Student: Which surface of the target, the ribosomal processing cysteine protease Prp from Eubacteriales, does this nanobody cover?

Target: MIQAIFFKNNENIIGFEIKNHGRDIVCSAVSILSLNTVNSLEAFTDAKYSVDYDTNGGFLKCIINKNSLCEKAILLLSSLELGLKGIEIEYPKDISLKYKEV

Starting binder: QVQLQESGGGLVQAGGSLRLSCAASGSIFYFLIMGWYRQAPGKQRELVAHSILGGETKYADSVKGRFTISRDNAKNTVYLQMNSLKPEDTAVYYCNALEFFFGKPLDDYWGQGTQVTVSS

Co-folded model of the target and the binder:
Amino acid sequence: MIQAIFFKNNENIIGFEIKNHGRDIVCSAVSILSLNTVNSLEAFTDAKYSVDYDTNGGFLKCIINKNSLCEKAILLLSSLELGLKGIEIEYPKDISLKYKEV
Amino acid sequence: QVQLQESGGGLVQAGGSLRLSCAASGSIFYFLIMGWYRQAPGKQRELVAHSILGGETKYADSVKGRFTISRDNAKNTVYLQMNSLKPEDTAVYYCNALEFFFGKPLDDYWGQGTQVTVSS
């Protein structure tokens, strides 16, 4: 089961961590949404962020530096949450979303 | 299809500088990791430097302080600025990029290599 954790600060999503493996169709959907989000942060915002990963393809983490938060970055992370919630509704045995205040 | 094209190698005197470039094509996403490896004759390929999307960098101890890796993500290009070159830096330098995807090990892509020769 894929586990997605969204990190929140004062109502805003400022990062995510996605881990484990699921069915190929769910892994593909999660891959496209999460990679597009990290790419969009780089391409469309001035936010400073860090990325951590696993060579086995079972872990991706992205955190925005609090001092560089901007409306565009928050919107992109909220868009990711919307997409992953949609996947969770359709595949509730394959992915679970959680939230952590930081 | 992903292709990596190195440039900037050549012959340089000890103490000199070179700048390597590697342009990637055939991917719709920025690579999570881009970097440089090198292989001297009779030796194993070794990491020189890599850069993670988001700005984190890592260097081999033997080049730390002398080499600088940087990325231009919009051009899907990675650079290696090599200063204070020594004869022991003589090797074929290979560009490397890693593609991330959940549910499988990362895919490795390699360039054909560019020769760097440092004379005394």

Tutor: It covers a helical face, including S31, L35 and N39, and the neighboring strands and loops, including Y53 and T55. Numbering is sequential along each chain, not by an antibody scheme. All structures and binding outcomes here are computed, not measured. Each mutant is compared with the template, the best design so far.

Student: How does binding shift, if at all, with F102L and L106F?

Tutor: Predicted binding stays about level, so the template stands. In CDR3, leucine 102 keeps the backbone hydrogen bond to target S31 and reaches I2, but gives up F59 and L60. The ring at 106 adds target D54 and G57. Gains and losses may cancel.

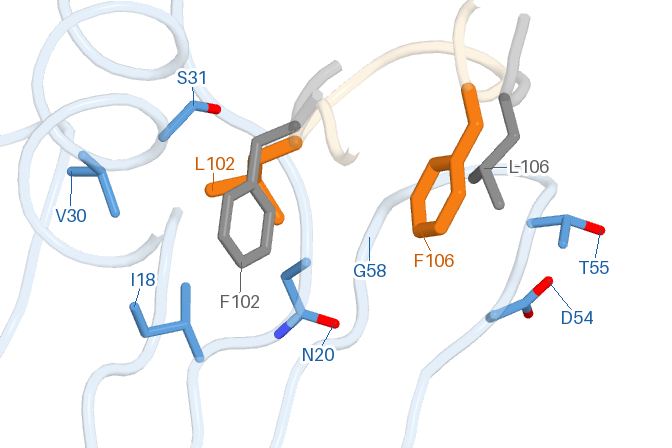
F102L and L106F near target I18, V30, D54 and T55, with old side chains gray, new ones orange and target residues blue. The close-ups each come from a single predicted structure, whose polar contacts are dashed; the text follows the consensus of the predictions, so the two can differ.

Student: Is the mutant with F100L and F102R a better binder than the template?

Tutor: No, it is predicted to be poorer. Binder F100 lies against target L35, Y53, F59 and L60, and F102 against I18, C27 and V30. The pose moves, leaving leucine on target N39 and arginine grazing L35. A charge probably suits that greasy site badly.

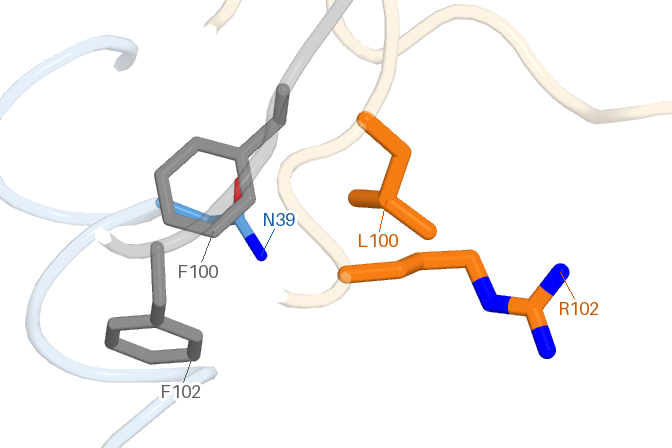
F100L and F102R near target N39, with the old binder laid onto the new pose.

Student: Do F29G and K104F reduce binding?

Tutor: Yes, sharply in the prediction, with no reliable pose. Binder F29, in CDR1, covers target I32, L35, N36 and N39, while K104 only brushes the target. Glycine removes that cover, a plausible cause, though the new ring at 104 could also interfere.

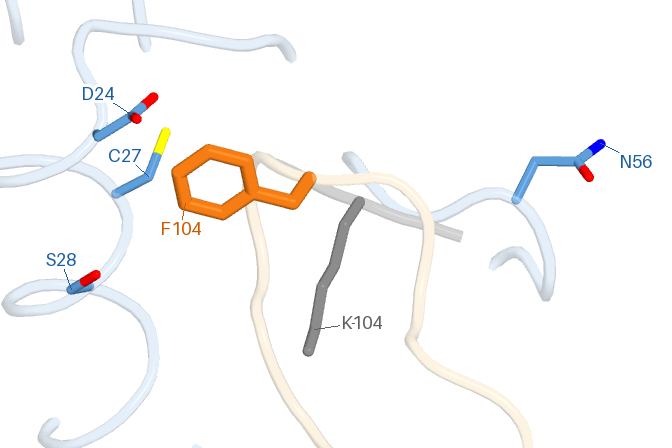
K104F near target D24, C27, S28 and N56.

Student: Which way does binding move with F101E, K104G and P105E?

Tutor: It hardly moves in the model, and the template stays. Position 101 loses its packing on target S28 and S31, while 104 and 105 remain marginal. These CDR3 side chains seem to contribute little.

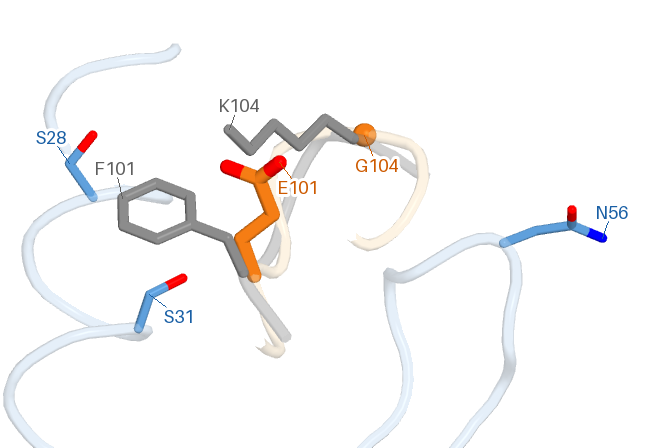
F101E and K104G near target S28, S31 and N56.

Student: Do Y30M and I52W make a better binder?

Tutor: No, a far poorer one is predicted. Binder Y30 rests on target N39, E42 and A43, with a backbone hydrogen bond to N39. Methionine sits instead on I32, L35 and N36, and binder F29 loses most of its contacts. Tryptophan turns a light touch in CDR2 into packing on target V51, Y53 and L60, apparently without compensating.

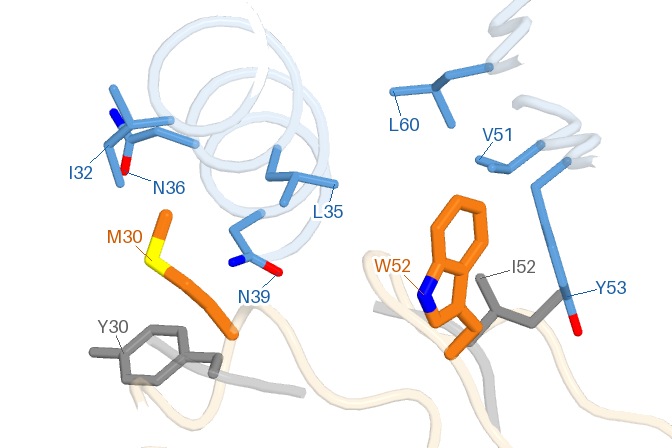
Y30M and I52W near target L35, N39, V51 and Y53, with the old binder laid onto the new pose.

Student: Do F100R and F101Y weaken binding?

Tutor: Yes, they are expected to. Arginine only skims target L35 and T55, and tyrosine skims S31. Since 101 can give up its packing in another mutant, the lost hydrophobic contact at 100 is the likelier cause.

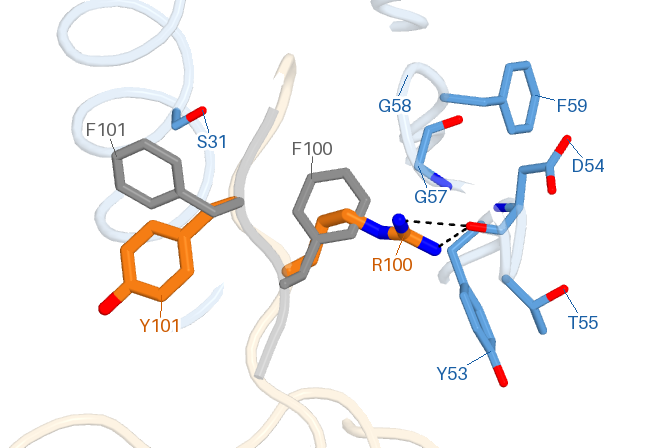
F100R and F101Y near target S31, Y53, T55 and F59.

Student: How does binding respond to F100Q and P105Q?

Tutor: The prediction shifts downward. Glutamine 100 hydrogen-bonds to the backbone of target F59 but loses the ring's packing, and 105 drifts out of its light contact. A polar bond seems a poor trade for covering nonpolar surface.

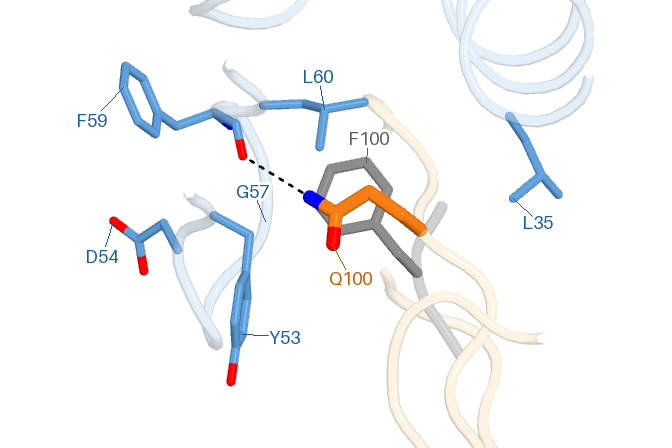
F100Q near target L35, Y53, F59 and L60.

Student: Is the mutant with Y30N and L32F better than the template?

Tutor: No, it is modelled as far poorer, with no dependable pose. Asparagine may be too short to replace tyrosine along the target helix, or phenylalanine too bulky where leucine meets target V51 and Y53.

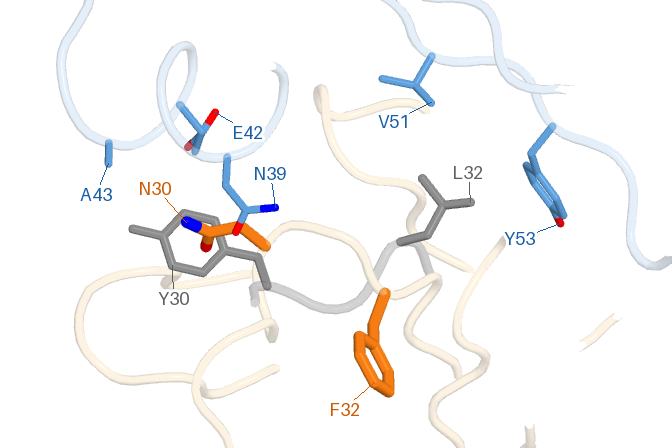
Y30N and L32F near target N39, E42, V51 and Y53, with the mutant laid onto the earlier pose.

Student: Do F101R and L106F reduce binding?

Tutor: No, they increase predicted binding, and both enter the template. Phenylalanine 106 keeps leucine's contact with target Y53 and its backbone bond to T55, adding D54 and G57. Arginine gives up packing on target S28 and S31. The broader ring may help, but L106F alongside F102L is neutral, so it cannot take sole credit.

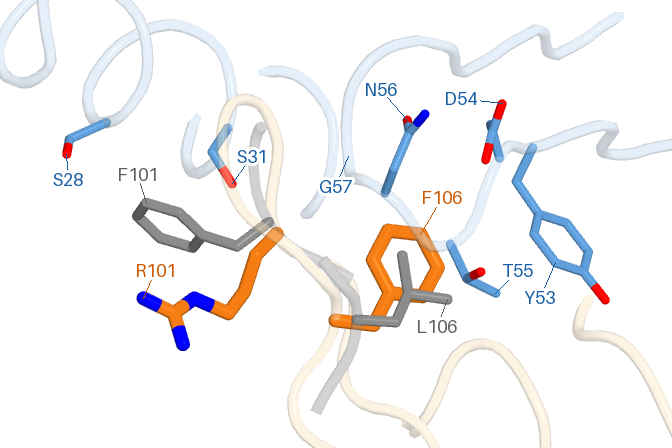
F101R and L106F near target S31, Y53, D54 and T55.

Student: What shift comes with F29L, Y30D and I33N?

Tutor: A steep predicted drop, with no trustworthy pose. CDR1 loses both rings that lie on the target helix, and the isoleucine against target Y53 turns polar. Aspartate might also repel target E42, but the effects cannot be separated.

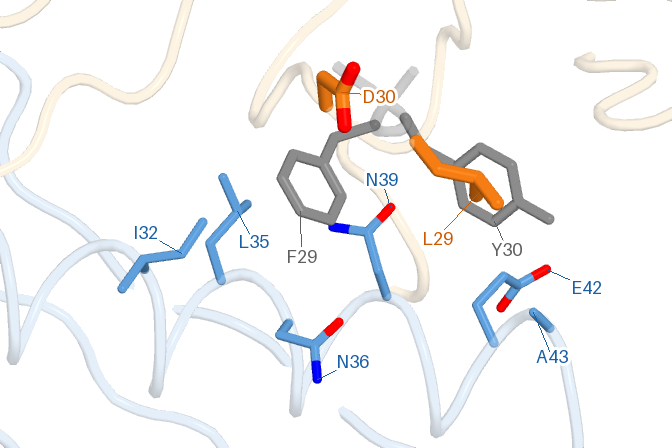
F29L and Y30D near target I32, L35, N39 and E42, with the mutant laid onto the earlier pose.

Student: Do F102L and K104G give a better binder?

Tutor: Yes, by prediction, and both are carried forward. Leucine keeps the packing on target I2, I18, C27 and V30, and its backbone adds hydrogen bonds to H21 and G58. Glycine, like lysine, hardly touches the target, but may let the loop settle. Each also appears in a neutral mutant, so context seems to matter.

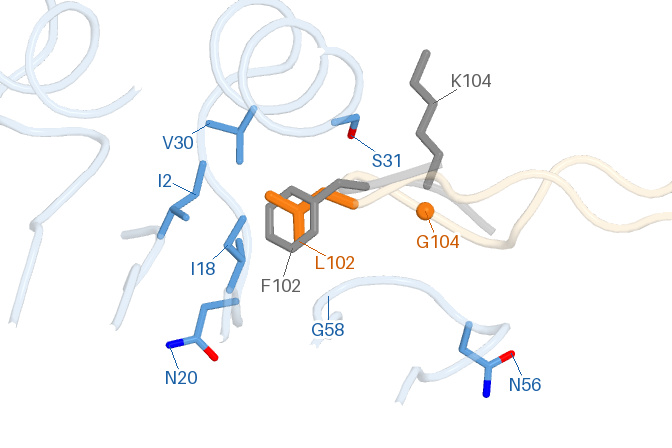
F102L and K104G near target I2, I18, V30 and G58.

Student: Do L102I and F106A lower binding?

Tutor: Yes, computed binding falls. Isoleucine loses target I2, C27 and V30, and alanine loses Y53 and D54. The backbone hydrogen bonds survive at both positions, suggesting that side-chain shape and reach matter too.

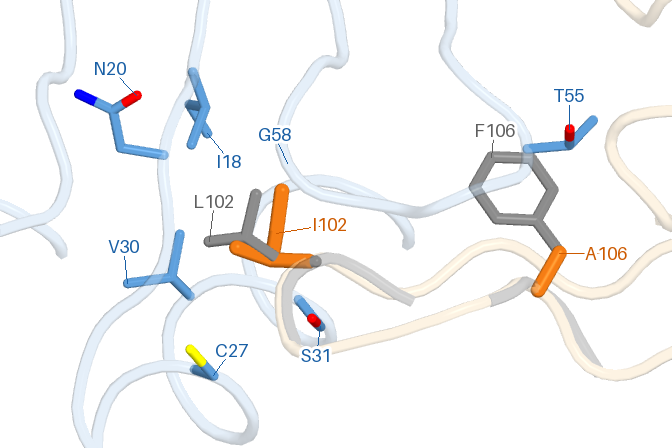
L102I and F106A near target I18, C27, V30 and T55.

Student: Where does binding go with L53Q, G103T and P105T?

Tutor: Far downward in the model, and no convincing pose emerges. Binder L53, in CDR2, rests on target V38 and E42, while the other positions make only glancing contact. Polar glutamine may suit the valine poorly, or the threonines may reshape CDR3.

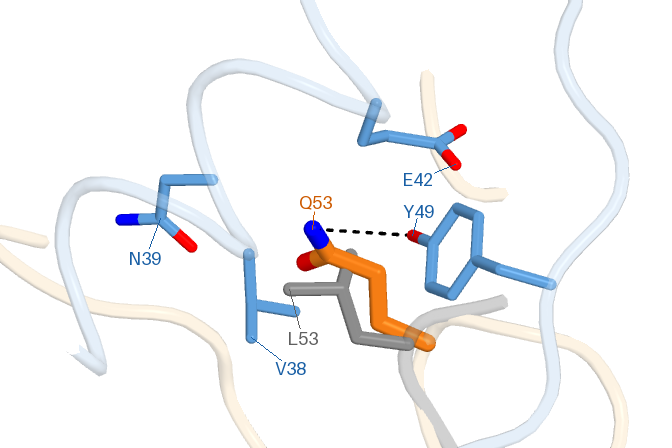
L53Q near target V38, N39, E42 and Y49.

Student: Is the mutant with L53F and F106W the better binder?

Tutor: No, it is predicted to be much poorer. Phenylalanine 53 leaves target E42 and reaches L35, V51 and L60, while tryptophan keeps Y53 and T55 but loses D54. The binder moves, pulling its F29 off target I32, L35 and N36. The extra bulk may disrupt the fit.

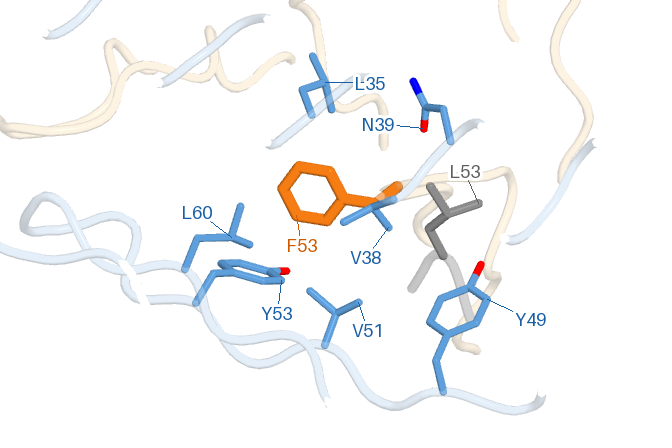
L53F near target L35, V38, V51 and L60.

Student: Do L53I, G54D and G103D reduce binding?

Tutor: No, predicted binding rises, and all join the template. Isoleucine keeps target V38 and E42, and its backbone bonds to Y49, as glycine 54 does in the previous template. Binder D54 packs on target Y49 and S50 and hydrogen-bonds to the V51 backbone, plausibly securing CDR2. Binder D103 gains target C27 but sits near the like charge of D24, so its contribution is unclear.

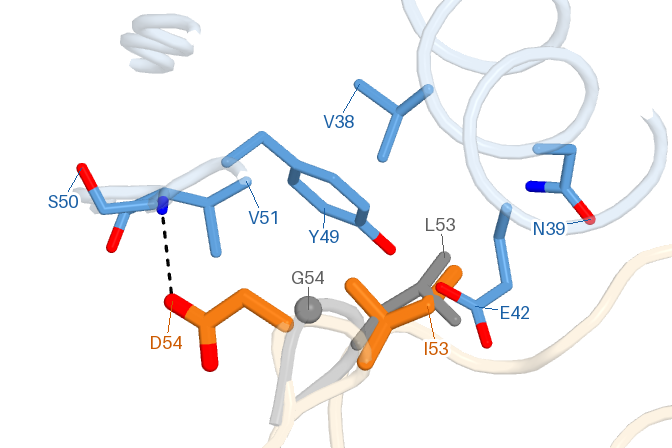
L53I and G54D near target V38, Y49, S50 and V51.

Student: How does binding shift with F100V and D103W?

Tutor: It shifts far downward in the prediction. Valine touches target L35 instead of S31 and L60. Tryptophan removes the charge near target D24 and packs on H21, C27 and S31, but binder L102 loses target I2 and I18. The large ring may dislodge its neighbor, or valine may be too small.

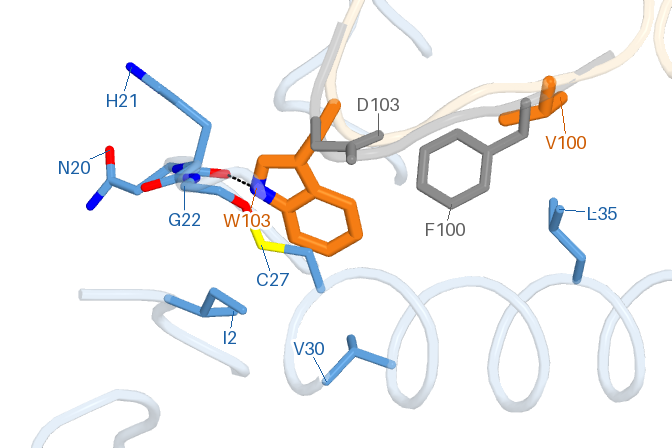
F100V and D103W near target I2, H21, C27 and L35.

Student: Which design is best overall?

Tutor: The one carrying L53I, G54D, F101R, F102L, G103D, K104G and L106F. It has a confidently modelled interface and is predicted to bind far better than the start.

Final binder: QVQLQESGGGLVQAGGSLRLSCAASGSIFYFLIMGWYRQAPGKQRELVAHSIIDGETKYADSVKGRFTISRDNAKNTVYLQMNSLKPEDTAVYYCNALEFRLDGPFDDYWGQGTQVTVSS

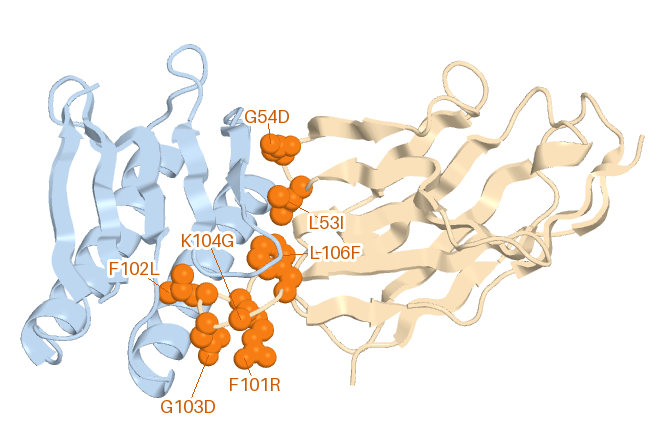
The final complex, with the target pale blue, the binder pale orange and side chains that differ from the start as orange spheres.

Student: What does this target want from a binder?

Tutor: The predictions favor aromatic binder residues at 29 and 30 along the target helix, and phenylalanine at 100 against target S31 and L60. They favor leucine or phenylalanine at 102 among target I18, C27 and V30, and phenylalanine at 106 over target Y53 and T55. In CDR2 they favor a medium aliphatic side chain at 53 on target V38, with aspartate at 54 bonding to the target strand. Binder positions 101, 104 and 105 can carry charge.

Because the substitutions come in groups, these preferences are inferences. The predictions argue against stripping the CDR1 rings, making 100 small or polar, charging 102, and adding bulky rings at 52, 53 or 103.